# Side-chain changes in a minibinder against a HigA family antidote protein

The surface covered by this binder is a mostly helical patch on the HigA family addiction module antidote protein, lined with arginines and bordered by a histidine-glutamate-histidine stretch that runs into a loop. The 88-residue minibinder lay across it with its second and third helices. All structures and outcomes here were computed with a structural model, so they are plausible but have not been tested by experiment.

Target sequence: MMNPPHPGSLLRRRIVPALGLNVTEFSKKLGMSRAAVSRVLHEHAAISPDLAVKLEHGGIGNAKHWLTMQANYELWHAEHKEQNHIERFAAV

Starting binder: NKEKLKEYREFLEKSYRFMKRMEARFAGLKSEEEKEAVKKIVRKVREKNKKRFDEIEEFAEKEEGEEGEKLFDLVDEVLDMMTDIEEQ

Modelled complex:
């Protein structure tokens, strides 16, 4: 799998600008602290299920899609970092 | 308070100048290995200062008015620069 983008990048580069909002206004409309929103937009926090639902209720995409994008990002990074060796478990 | 505002502004201005140097260095690099080294430096600096960035966001949120907005603009610009390099 290619290095998938953090979904916060889509919010920061495309969606928030298209809404004509700054980060302060966006966070207020979501009922979230500016710091929490900023961390997502700058890829230092995941899109939580809570945020995904808020985005969907606001008409911004689909909550399951937001969470899937986040999971793909995290999976790629987990696969491409140093991992301890794990013996295969018994056949199931 | 006025001393915290000055302290945070100075930190952000220093961070901005650092990031301008990183952007210039990144633009001149030829190999993916060298590019990855710059990304690692930026990531480490951002991680080391994570609490500071969070503190500034929280402080600016309480500092209603023009001074708070100026801090938000500056922190956003610095974080945008860091994120843009780390995404490369």

Each mutant was built on the current lead, the best design up to that point, and compared with it.

## Thr83 to Leu

Changing Thr83 to Leu in binder helix 3 was predicted to improve binding. Threonine had rested against target Arg12, His42 and Glu43 and hydrogen-bonded to the His42 backbone. Leucine gave up that bond but kept the same neighbours, and binder Lys50 and Phe53 settled against target His44. The larger nonpolar side chain probably filled the site better. This mutant became the current lead.

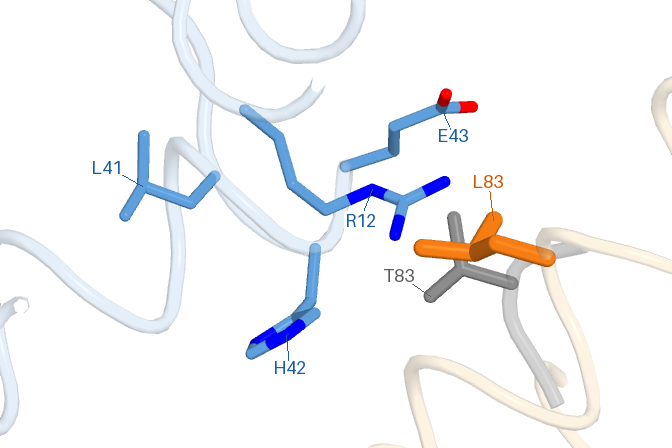
Thr83 to Leu, with the old side chain gray, the new one orange, and target Arg12, Leu41, His42 and Glu43 blue. Here and below, any dashes link polar atoms that lie close in one sampled model; the text counts only contacts that most of the models share.

## Arg46 to Leu

With Arg46 changed to Leu in helix 2, computed binding went down sharply. Arginine had hydrogen-bonded to target His44 and the His42 backbone. Leucine, shorter and without side-chain donors, only grazed His44, which suggests that this position needs reach and polarity.

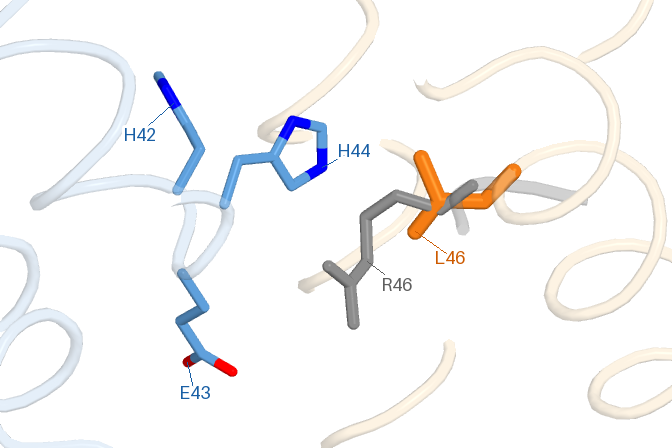
Arg46 to Leu beside target His42, Glu43 and His44.

## Lys50 to Leu and Phe72 to Tyr

The calculation strongly disfavored Lys50 to Leu in helix 2 combined with Phe72 to Tyr in helix 3. Leucine still touched target His44 but could not replace lysine's hydrogen bond to its backbone. Tyrosine stayed against target Arg34 while losing Ala35. Either loss could have been responsible.

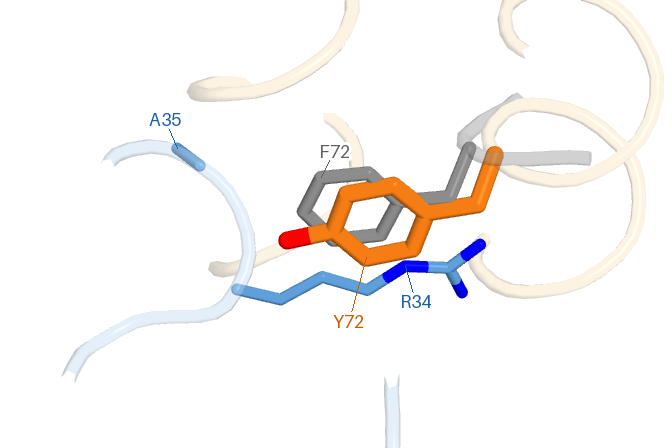
Phe72 to Tyr with target Arg34 and Ala35.

## Leu83 to Gln

Predicted binding was much weaker after changing Leu83 to Gln. Glutamine kept contact with target Arg12 and His42 but not Glu43, and binder Asp76 lost its salt bridge to target Arg34. Leucine had now outperformed both threonine and glutamine, pointing to a preference for nonpolar packing here.

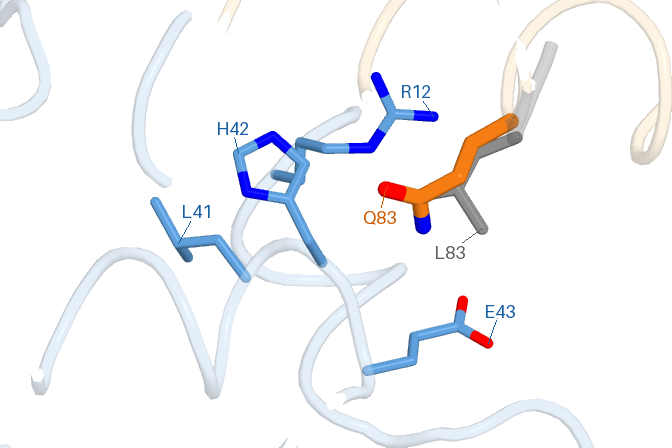
Leu83 to Gln among target Arg12, Leu41, His42 and Glu43.

## Asp73 to Trp

Asp73 to Trp, in helix 3, was predicted to destabilize the complex severely. Aspartate had formed a salt bridge with target Arg34, which a neutral indole cannot do. The tryptophan could not be placed reliably, so the structural cause remained uncertain.

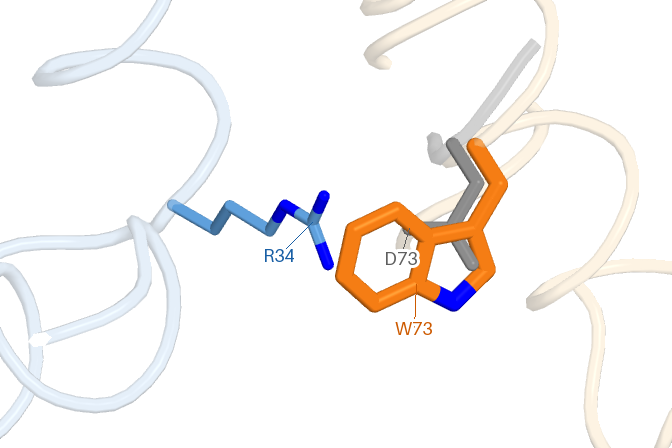
Asp73 to Trp near target Arg34.

## Asp84 to Glu and Glu87 to Asp

Changing Asp84 to Glu and Glu87 to Asp, at the end of helix 3, left computed binding about the same. Binder residue 84 switched its salt bridge from target Arg12 to Arg13, while residue 87 still paired with both but lost its hydrogen bond to target Ser9. Conserving the charges may have cushioned the rearrangement. Neither change was kept.

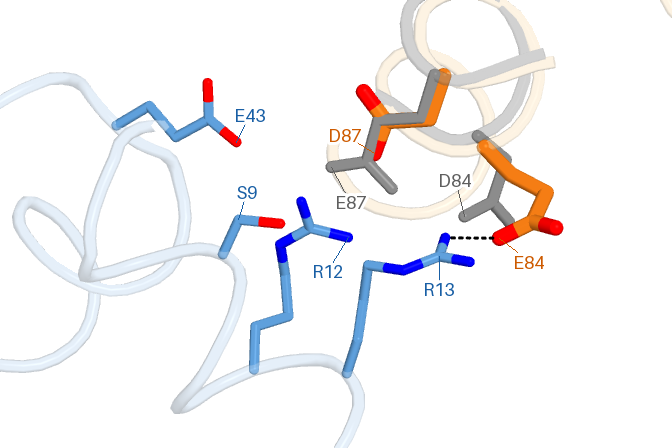
Asp84 to Glu and Glu87 to Asp facing target Ser9, Arg12, Arg13 and Glu43.

## Asp73 to Trp and Asp76 to Trp

A mutant carrying both Asp73 to Trp and Asp76 to Trp was predicted to bind far worse. These helix 3 aspartates had paired with target Arg34, and Asp76 had also touched target His42. No dependable pose emerged, leaving lost charge and excess bulk as possible explanations.

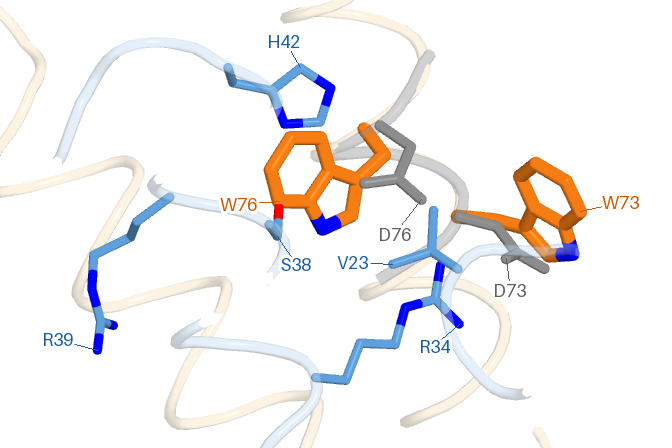
Asp73 to Trp and Asp76 to Trp, overlaid on the earlier design's pose, with target Val23, Arg34, Ser38, Arg39 and His42.

## Lys50 to Gln and Asp80 to Thr

Computed binding fell steeply with Lys50 to Gln plus Asp80 to Thr. Glutamine remained against target His44 without the backbone hydrogen bond. On helix 3, threonine preserved a hydrogen bond to target His42 but lost the salt bridge to Arg12. Both changes removed a charge, and their costs could not be separated.

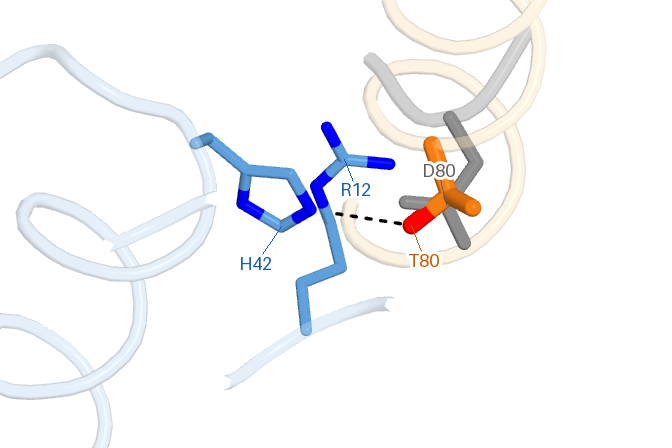
Asp80 to Thr with target Arg12 and His42.

## Asp76 to Glu and Asp84 to Asn

The calculation favored Asp76 to Glu together with Asp84 to Asn. Glutamate retained the salt bridge to target Arg34 and the contact with His42, and its longer chain also reached Val23. Asparagine held target Arg12 by a hydrogen bond in place of a salt bridge. The added reach may have helped, though this pair alone could not show it. Both changes entered the current lead.

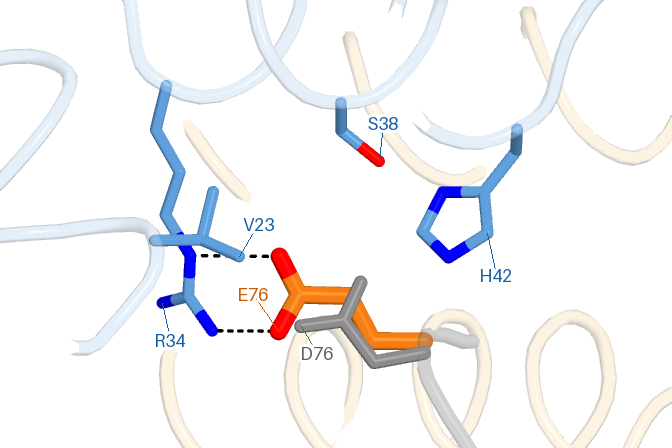
Asp76 to Glu among target Val23, Arg34, Ser38 and His42.

## Glu58 to Lys and Glu76 to Asp

Glu58 to Lys in helix 2, paired with Glu76 to Asp, made predicted binding much weaker. Binder Glu58 had formed a salt bridge with target Arg39, whereas lysine found no lasting partner and might have been repelled by that arginine. The shorter acid at position 76 no longer reached target Val23.

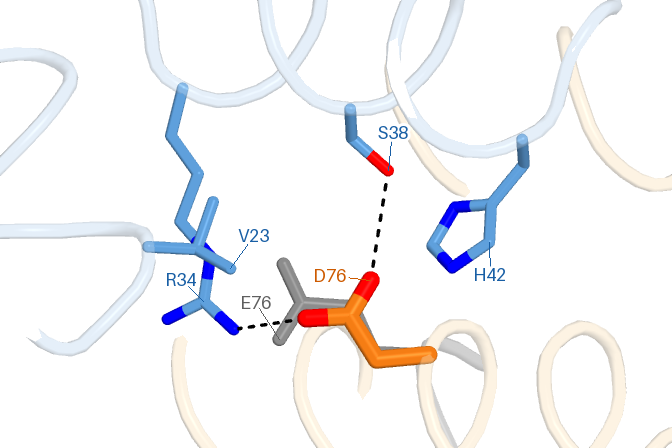
Glu76 to Asp with target Val23, Arg34, Ser38 and His42.

## Glu76 to Asp

On its own, Glu76 to Asp was predicted to bind worse. Aspartate kept target Arg34 and His42 but lost Val23, and binder Phe72 drew away from target Ser38. Since charge was unchanged, glutamate's length seems to have mattered. The drop was smaller than in the preceding mutant, implying that Lys58 had carried its own cost.

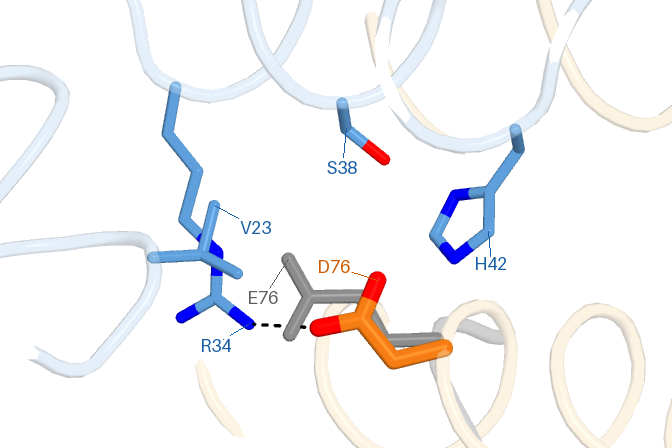
Glu76 to Asp alone, beside target Val23, Arg34, Ser38 and His42.

## Arg46 to Leu and Phe53 to His

Combining Arg46 to Leu with Phe53 to His, both in helix 2, was heavily disfavored by the calculation. Arginine's hydrogen bond and phenylalanine's packing had both involved target His44. Leucine scarcely reached it, and the new histidine made no persistent contact. Leu46 had already been costly alone, so the share due to His53 was unclear.

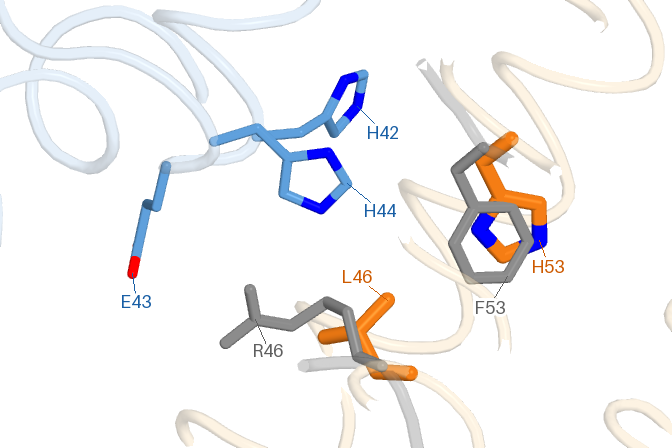
Arg46 to Leu and Phe53 to His near target His42, Glu43 and His44.

## Glu69 to Asn and Leu79 to Asn

Glu69 to Asn and Leu79 to Asn, in helix 3, were together predicted to destabilize the complex greatly. Binder residue 69 traded its salt bridge with target Arg34 for a hydrogen bond and touched target Thr24, while residue 79 nearly lost target His42. The binder also shifted, separating its Arg46 and Lys50 from target His44. Losing a charge and a nonpolar contact may have loosened its seating.

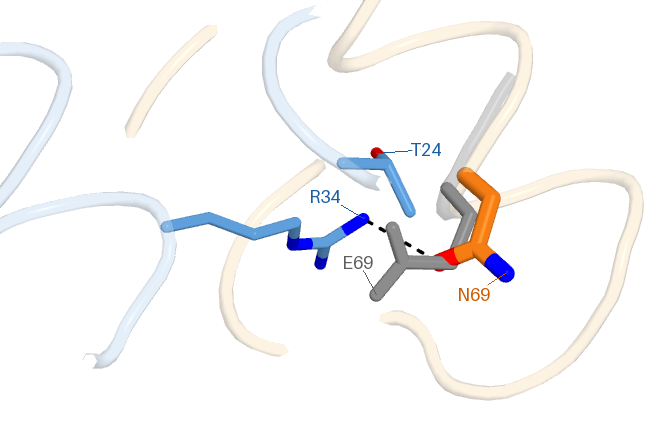
Glu69 to Asn with target Thr24 and Arg34, the old binder superimposed on the new pose.

## Phe72 to Tyr and Asp73 to Asn

Computed binding dropped a long way when Phe72 to Tyr accompanied Asp73 to Asn. Phenylalanine had covered target Arg34, Ala35 and Ser38, but tyrosine touched only Arg34. Binder positions 73 and 76 both lost their salt bridges to that arginine. The added hydroxyl may fit poorly, although tyrosine was not tested alone.

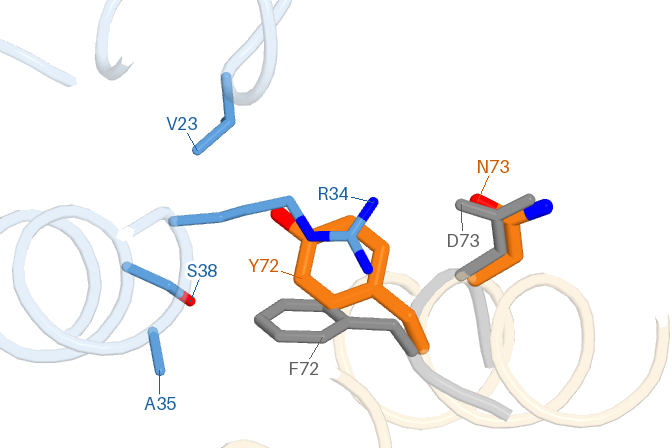
Phe72 to Tyr and Asp73 to Asn with target Val23, Arg34, Ala35 and Ser38.

## Asp73 to Trp in the Glu76 and Asn84 background

Repeated on the current lead, Asp73 to Trp was again predicted to bind far worse. It removed an acid paired with target Arg34 and gave no trustworthy pose. The longer Glu76 nearby on the binder evidently did not make the bulky ring tolerable.

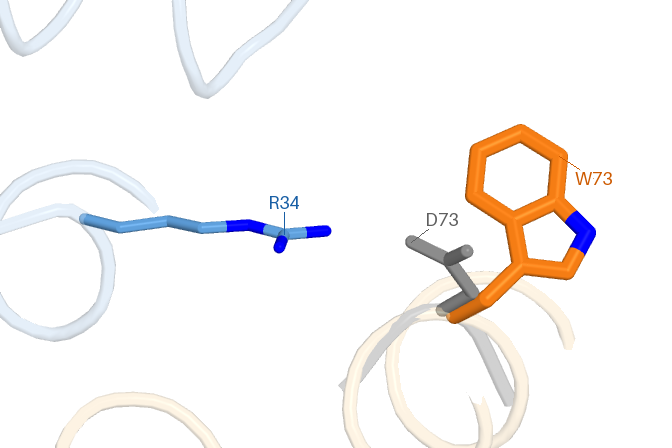
Asp73 to Trp near target Arg34, with the mutant overlaid on the earlier design's pose.

## Glu57 to Leu and Glu87 to His

Predicted binding was stronger with Glu57 to Leu and Glu87 to His. On helix 2, leucine replaced a hydrogen bond to target Ser38 with packing against it. Binder Glu87 had engaged target Ser9, Arg12 and Arg13, but sat close to the like-charged Glu43. Histidine gave up those partners and hydrogen-bonded to Glu43. Relief of repulsion, better packing or both could explain the gain, and the pair was carried forward.

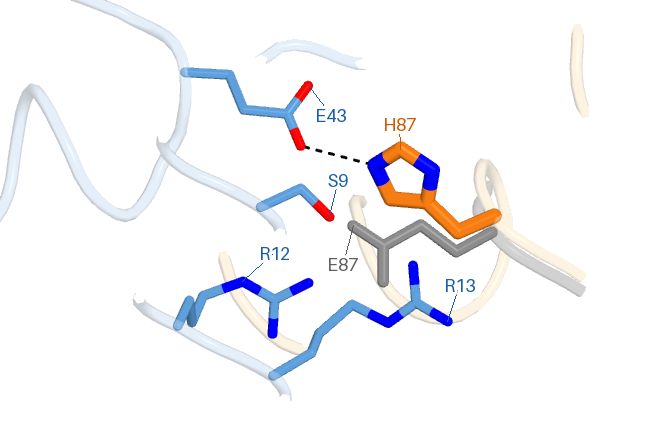
Glu87 to His facing target Ser9, Arg12, Arg13 and Glu43.

## Glu76 to Thr and His87 to Arg

The calculation disfavored Glu76 to Thr with His87 to Arg. Arginine turned the hydrogen bond with target Glu43 into a salt bridge, but threonine lost target Arg34 and only brushed Ser38 and His42. Shortening position 76 probably hurt again, though an arginine near the target's own arginines may also have contributed.

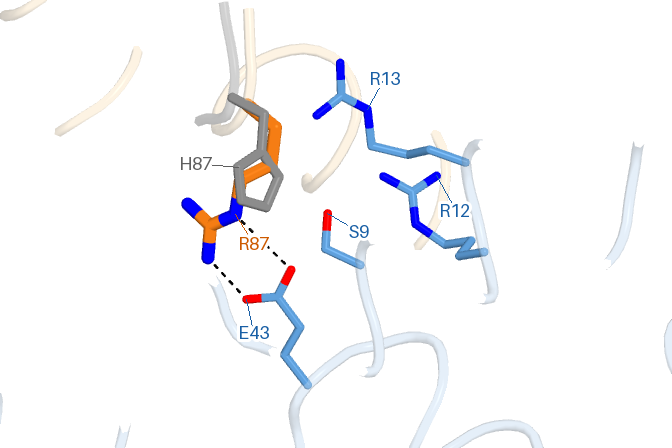
His87 to Arg with target Ser9, Arg12, Arg13 and Glu43.

## Asp73 to Glu

Asp73 to Glu left predicted binding essentially unchanged. The new glutamate had no stable target partner, and binder Glu76 also lost its salt bridge to target Arg34. The contacts did not explain why the loss of these pairings, including aspartate's own with Arg34, cost so little. The change was not kept.

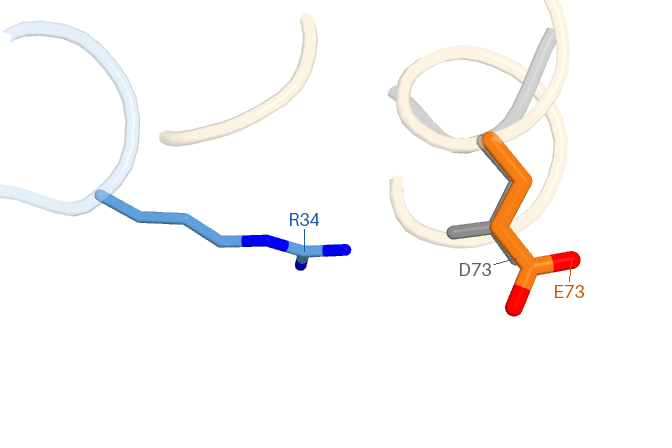
Asp73 to Glu near target Arg34.

## The best design and what the target favors

The best design carried Glu57 to Leu, Asp76 to Glu, Thr83 to Leu, Asp84 to Asn and Glu87 to His, and was predicted to bind far better than the start.

Final binder: NKEKLKEYREFLEKSYRFMKRMEARFAGLKSEEEKEAVKKIVRKVREKNKKRFDEILEFAEKEEGEEGEKLFDLVEEVLDMMLNIEHQ

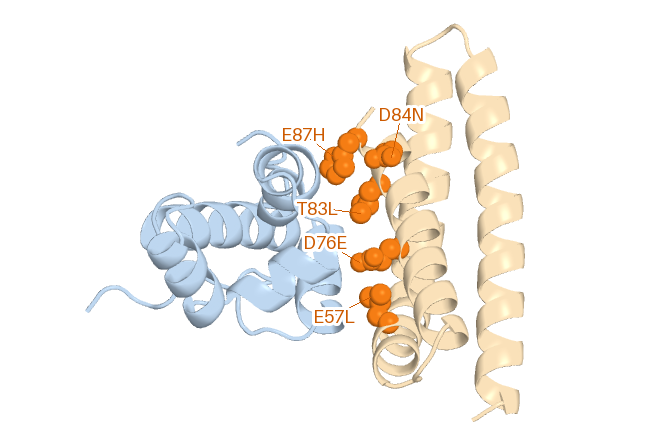
The final complex, with the target pale blue, the binder pale orange and side chains that differ from the start as orange spheres.

The predictions favor a binder that combines nonpolar packing around target His42 with acids facing the target's arginines. The clearest preferences, supported by single changes, are leucine at binder position 83, a long acid at 76, and arginine at 46 to hydrogen-bond with target His44.

Evidence from paired changes is less direct. It supports binder Lys50 and Phe53 at target His44, Leu79 at His42, and Phe72 across Arg34, Ala35 and Ser38. It also supports acids at binder positions 58, 69 and 80, facing target Arg39, Arg34 and Arg12 respectively. Binder Leu57 and His87 were favored as a pair, while position 84 appeared to accept an acid or an amide, and 73 accepted either acid.

The calculations argue against tryptophan at binder position 73, polar replacements for Leu83, shorter side chains at 76, a positive charge at 58, and changes that strip the hydrogen bonds from helix 2 to the target's His44 loop.